Student: How does a binder grip a surface where lysines and amides, which are comfortable in water, lie beside greasy leucines and aromatic rings?

Tutor: It has to cover the greasy parts while giving buried polar groups new partners. That is the problem on this bacterial GIY-YIG nuclease family protein. Every structure and effect here is computed from models rather than measured.

Student: We start with a nanobody, numbered sequentially along its chain, as is the target.

Target: MYYVYILQSKKNQSLYIGYTTDIEKRLTEHNSGKSQATRPFRPYELIYYEAFVNMKDAKSREEYLKSGWGRRTINKMLKNYFL

Starting nanobody: DVQLVESGGGLVQAGGSLRVSCAASGRTSDTIGMGWFRQAPGKEREFVAAIIRRGGKTYYADSVKGRFTISRDSAKNTVYLQMNSLKPEDTAVYYCAAITDVVGLDAFSSDSYNYWGQGTQVTVSS

This is the structural model for those sequences.
Amino acid sequence: MYYVYILQSKKNQSLYIGYTTDIEKRLTEHNSGKSQATRPFRPYELIYYEAFVNMKDAKSREEYLKSGWGRRTINKMLKNYFL
Amino acid sequence: DVQLVESGGGLVQAGGSLRVSCAASGRTSDTIGMGWFRQAPGKEREFVAAIIRRGGKTYYADSVKGRFTISRDSAKNTVYLQMNSLKPEDTAVYYCAAITDVVGLDAFSSDSYNYWGQGTQVTVSS
């Protein structure tokens, strides 16, 4: 399975959108400081993920969620979480 | 659209305390967080404190930690800033602000705040 996931920083509330085949391992890597993009705003928590059987579909979804329209989608699909 | 109205500002002696309030009205159901910023004459607006609706998590500027407490009354859509041990350098116009969108969210950044109040003056005399 190929996963697209969303993390939220406890330090500043920022969101990080990523792709992985192993969510637990990738979250541990982020919170241990192995990624430059997420290192300054640790710790993060996982707030959402989607699973795909096809890698290209997962990559396309990751690209979409990182776009301006994709972020509007995040506001809608997680509205109760942020409230 | 969200309207924010600050109140409770005034003149206070150094070492004293003051509580400012921010009442939110309008489409407050979409508010993810609220915060306080301040601006002294001739200086840039700076972050003071924020409270996030989910979980009630709070954030403070280093200059006010231990002296200021942000809190929220969810029933009244009102946020408070309790300011203790006030110093002359705390003198500023205090602005209330609200977050309604997760795009580019950073609780410390004024860019994340979509709506702003008119401000309330706090003056700390020595």

Where is S109D+N114D predicted to land relative to the start?

Tutor: Below it. Neither CDR3 residue has a steady target contact beforehand, and the variant has no reliable pose. Added negative charge might disturb the loop, but the contacts offer no explanation.

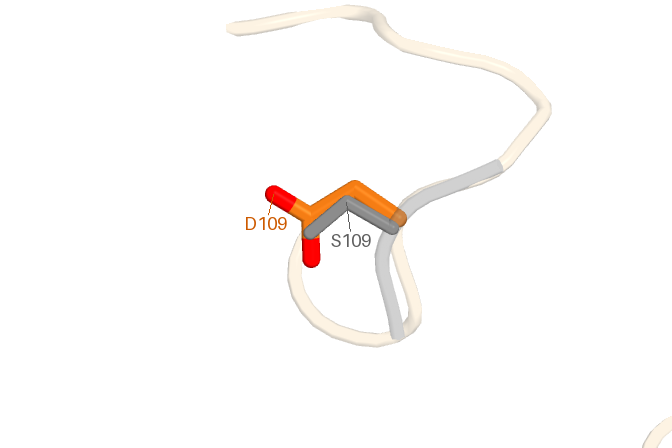
S109D, with no target residue near enough to draw; close-ups show old side chains gray, new ones orange and target residues blue. Only one of the repeated predictions is pictured each time, with dashes for its possible hydrogen bonds; the text counts only contacts that most of the models share.

Student: With R54W+D101Q, would the binder hold on more firmly?

Tutor: No, far less firmly, by prediction. In CDR2, R54 rests against target Y81 and hydrogen-bonds to its backbone, while D101 in CDR3 only grazes target N75. The variant cannot be placed with confidence, and either substitution could be responsible.

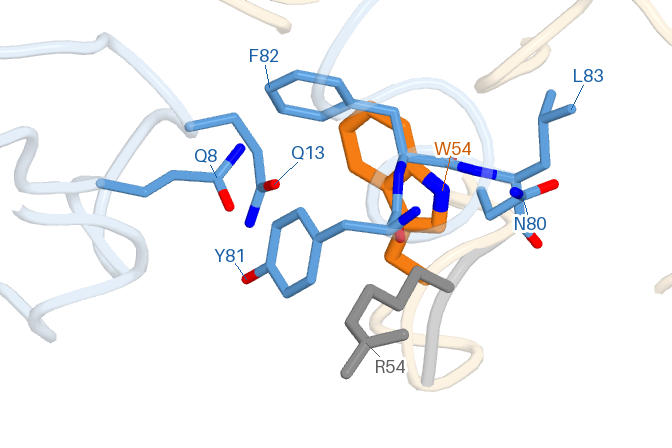
R54W, overlaid on the earlier pose, near target Q13, Y81 and F82.

Student: Would R53F be worth keeping?

Tutor: No, predicted binding declines sharply. R53 in CDR2 lies against L83, the target's last residue. A ring seems a natural partner for leucine, yet no dependable pose emerges. Arginine's flexibility or charge may matter here.

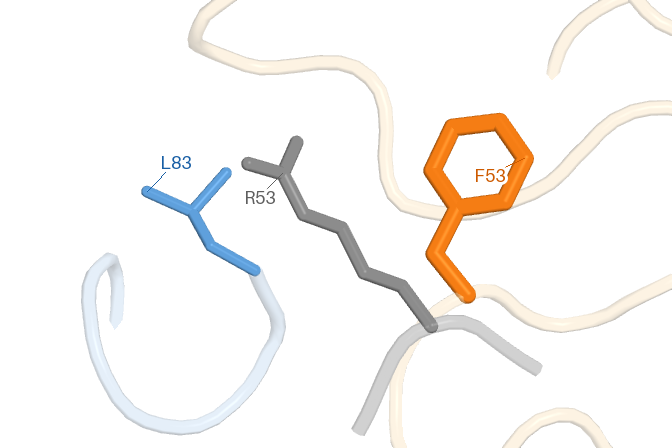
R53F beside target L83.

Student: What's the verdict on R54T?

Tutor: Unfavorable: much weaker predicted binding, with an uncertain pose. Threonine can hydrogen-bond, but is probably too short to reach target Y81 as arginine does.

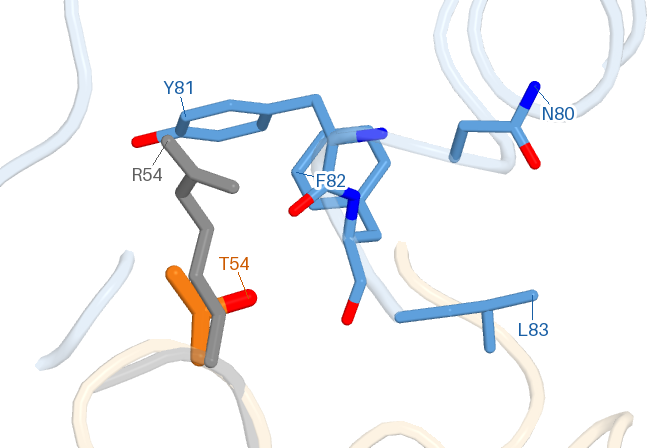
R54T, overlaid on the earlier pose, near target Y81 and F82.

Student: Where does I32L land?

Tutor: Far below the start in the predictions. I32 in CDR1 sits against target F82. Leucine is equally greasy but branches farther from the backbone, and the pose becomes unreliable, suggesting that shape matters.

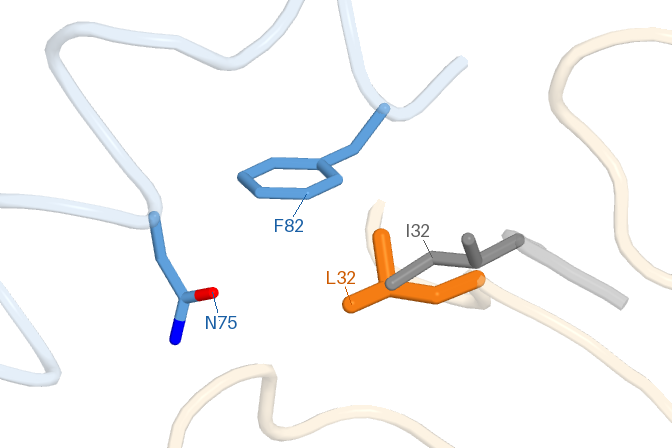
I32L near target N75 and F82.

Student: Would Y59N+F108E tighten the grip?

Tutor: No, the modelled grip is far looser. Y59 in CDR2 lies along target K10, K11 and Q13, hydrogen-bonding to the K10 backbone and to Q13. F108 in CDR3 covers target N12. No trustworthy pose remains, plausibly because the rings' broad surfaces are gone, though their contributions cannot be separated.

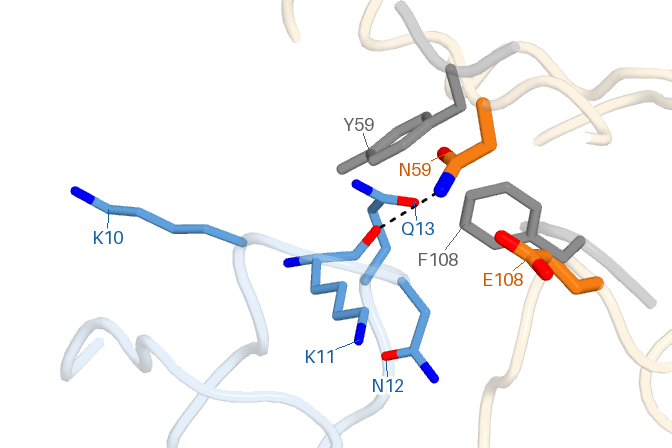
Y59N+F108E around target K10, K11, N12 and Q13.

Student: Is I32L+R53Q worth adopting?

Tutor: No, computed binding falls steeply. These positions normally meet target F82 and L83, and the variant finds no convincing placement. I32L alone already does this, so we learn little about glutamine.

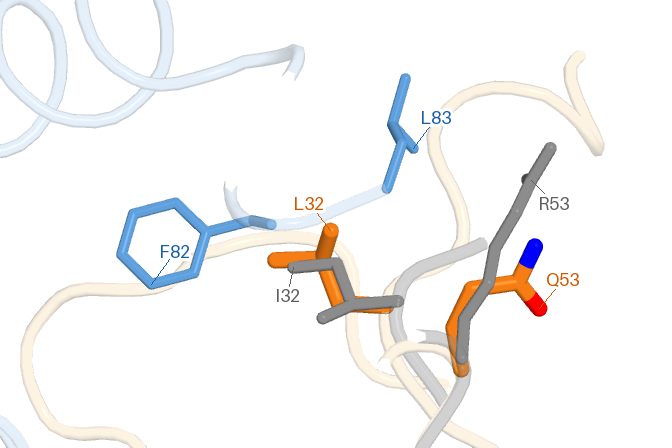
I32L+R53Q near target F82 and L83.

Student: And the verdict on R54M?

Tutor: Unfavorable, with a large predicted loss and no secure pose. Methionine is long and flexible, but cannot donate arginine's hydrogen bond to target Y81. Reach alone seems insufficient.

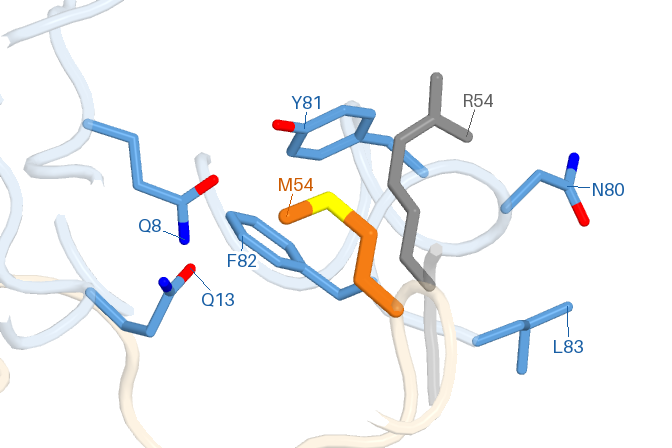
R54M near target Q13, Y81 and F82.

Student: Where does R53S fall?

Tutor: Far below the start, as modelled, with its placement unresolved. Serine presumably cannot span the gap to target L83. With both a small polar residue and a large ring faring poorly, arginine's length and charge together may be what suits.

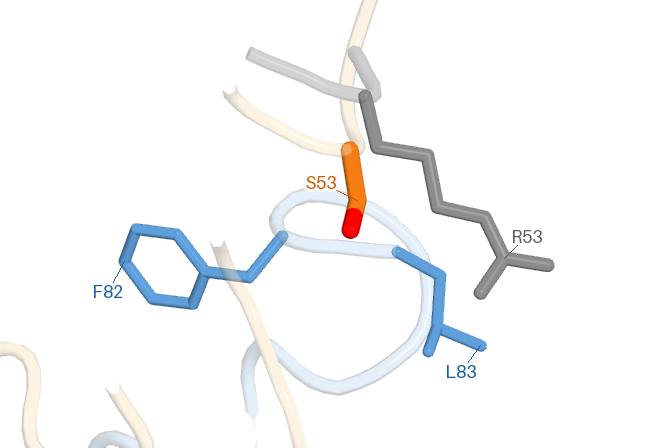
R53S near target F82 and L83.

Student: Would R54F hold the target more firmly?

Tutor: No, much less firmly in the model, which settles on no pose. A ring might stack on target Y81, but has no hydrogen-bond donor. Every replacement tried here removes the long, positively charged side chain, which I infer is the common problem.

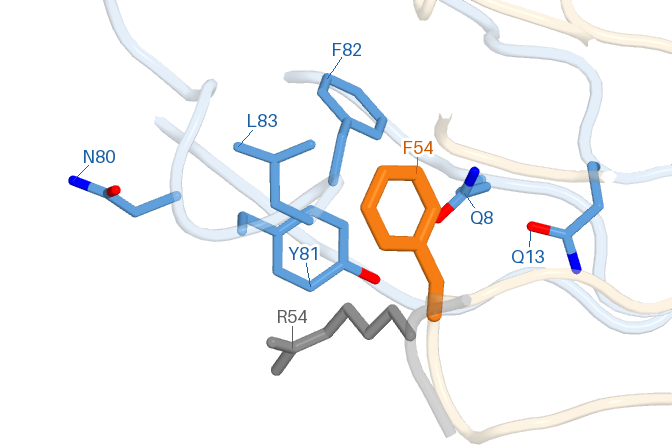
R54F, overlaid on the earlier pose, near target Q13, Y81 and F82.

Student: Would T31I+D106N be worth keeping?

Tutor: Yes, predicted binding improves, making this the best design so far. Position 31 in CDR1 brushes target L83 before and after, and position 106 in CDR3 stays against target N12. Binder V103 loses its contact with target R71. A greasier neighbor for L83 or a neutral partner for N12 could help, but the contacts don't explain the gain, and neither substitution is tested alone.

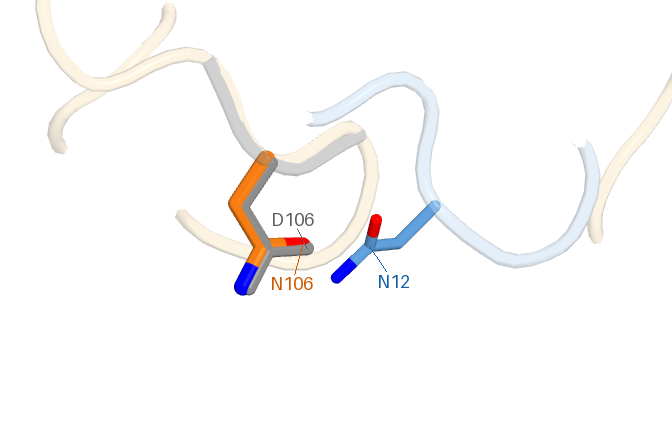
D106N beside target N12.

Student: Building on that, what's the verdict on L105F+A107M?

Tutor: Unfavorable: weaker predicted binding. In CDR3, L105 touches target Q13, and A107 makes a backbone-to-backbone hydrogen bond with target N12. The variant's pose is uncertain. Extra bulk at either position might crowd this close approach.

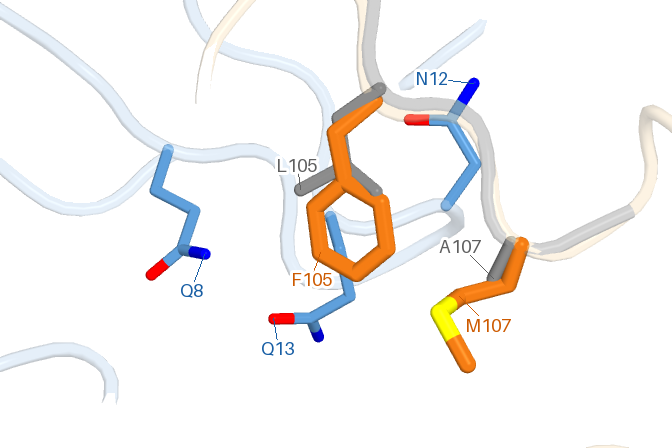
L105F+A107M near target Q8, N12 and Q13.

Student: Where does I52F land relative to the best design so far?

Tutor: Above it in the predictions, so it joins T31I+D106N. This CDR2 position leans on target Q13 with either side chain, and a flat ring may cover the glutamine better. The gain comes despite binder R53 losing a hydrogen bond that the preceding design makes to the target L83 backbone.

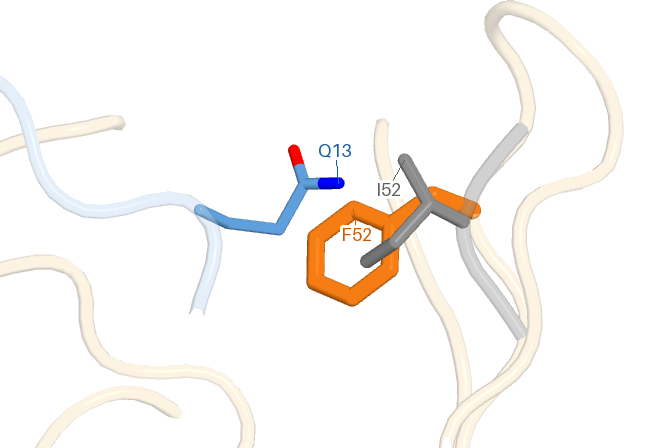
I52F beside target Q13.

Student: With I32P added, would the hold be firmer?

Tutor: No, it is predicted to be less firm, so I32 stays. Proline keeps the contact with target F82 and adds L83. Binder D101 gains a salt bridge with target R71, and binder V103 meets target I74. These additions don't explain the decline. As with leucine, the shape may fit less well, and proline also constrains the backbone.

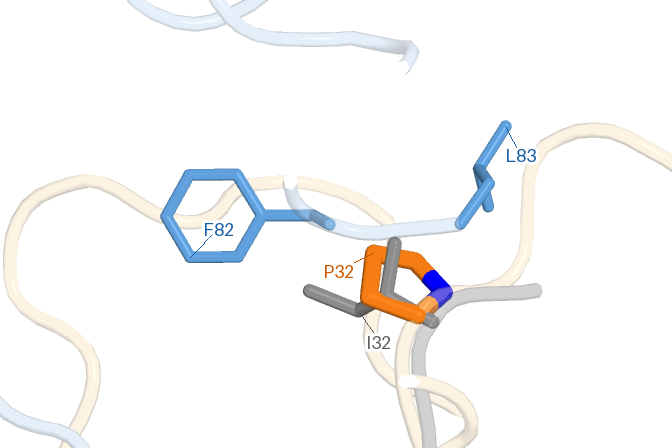
I32P near target F82 and L83.

Student: Is G104N worth adopting?

Tutor: Yes, modelled binding improves, and it is carried forward. G104 in CDR3 skims target R71, whereas asparagine has no steady target contact. Its neighbors change, though. Binder V102 switches its backbone hydrogen bond from target N75 to R71 and gains contact with target I74, while binder L105 reaches target L15. Replacing flexible glycine may favor a loop shape that seats these greasy side chains better.

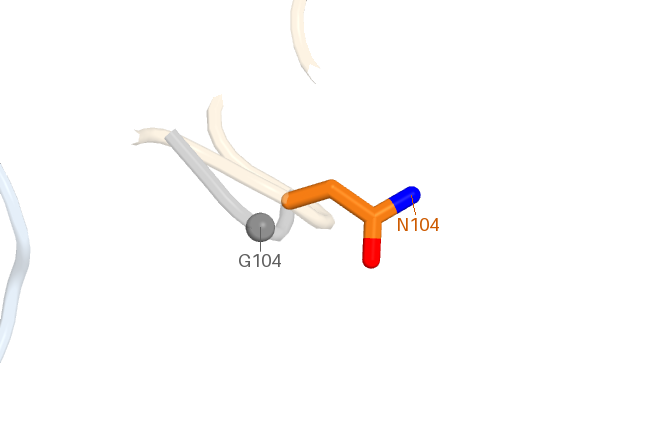
G104N, with no target residue close enough to draw.

Student: What's the verdict on F108Y?

Tutor: Indifferent: no real change in predicted binding, so F108 stays. Either ring rests on target N12, and the added hydroxyl finds no new hydrogen bond with the target.

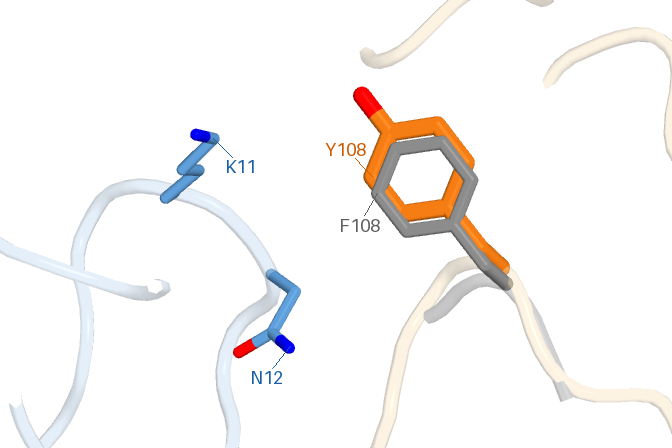
F108Y near target K11 and N12.

Student: Where does L105H land?

Tutor: Far below the best design so far, by prediction. Leucine touches target Q13 and L15. Histidine keeps Q13 and hydrogen-bonds to its backbone, but gives up L15. Binder V102 also loses L15, and its backbone bond returns from target R71 to N75. Binder R54 loses a salt bridge that the best design so far makes with target E45. New links, from binder D30 to target K79 and binder D101 to target N75, apparently cannot compensate. I infer that covering L15 matters more than these polar additions.

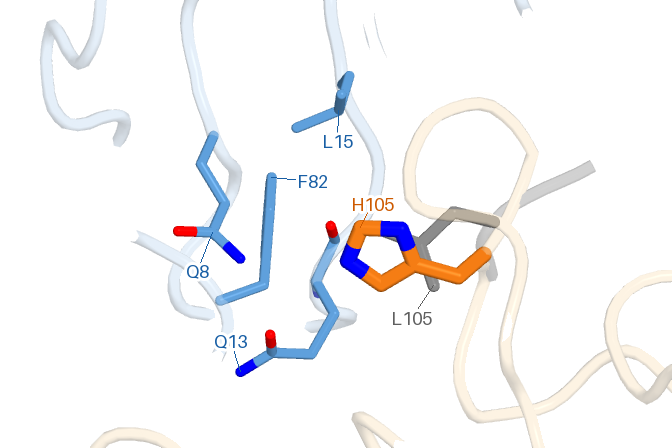
L105H near target Q8, Q13, L15 and F82.

Student: Which design comes out best overall?

Tutor: The one with T31I+I52F+G104N+D106N. It has a confidently modelled interface and is predicted to bind far better than the start.

Final nanobody: DVQLVESGGGLVQAGGSLRVSCAASGRTSDIIGMGWFRQAPGKEREFVAAIFRRGGKTYYADSVKGRFTISRDSAKNTVYLQMNSLKPEDTAVYYCAAITDVVNLNAFSSDSYNYWGQGTQVTVSS

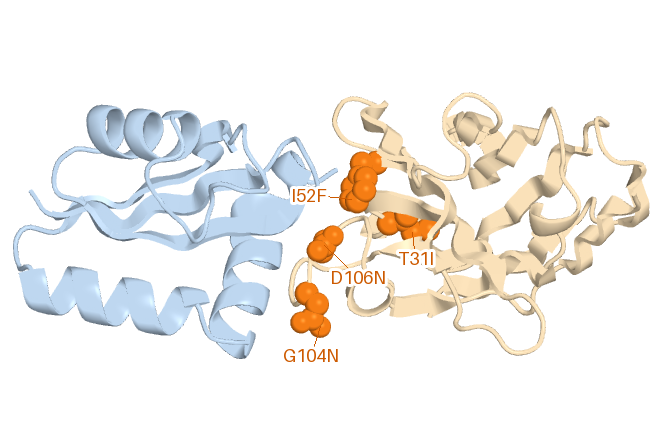
The whole final complex, with the target pale blue, the binder pale orange and the substituted side chains as orange spheres.

Student: So what does this target want from a binder?

Tutor: The predictions favor nonpolar cover for its greasy patch: binder I32 on target F82, V102 on L15, I74 and F82, and L105 on L15. Asparagine at binder position 104 seems to support that arrangement indirectly.

Along target K10 to Q13, they favor aromatic rings at binder positions 52, 59 and 108, with Y59 also hydrogen-bonding and A107 pairing backbones with target N12. Binder I31 and N106 are favored as a pair. Arginine is preferred at binder position 53, against target L83, and at 54, where it hydrogen-bonds to target Y81 and forms a salt bridge with E45.

The predictions argue against replacing those arginines, reshaping I32, putting histidine at 105, enlarging 105 and 107 together, or trading the rings at 59 and 108 together for smaller polar groups. They also caution against assuming that an extra hydrogen bond or salt bridge means a better design.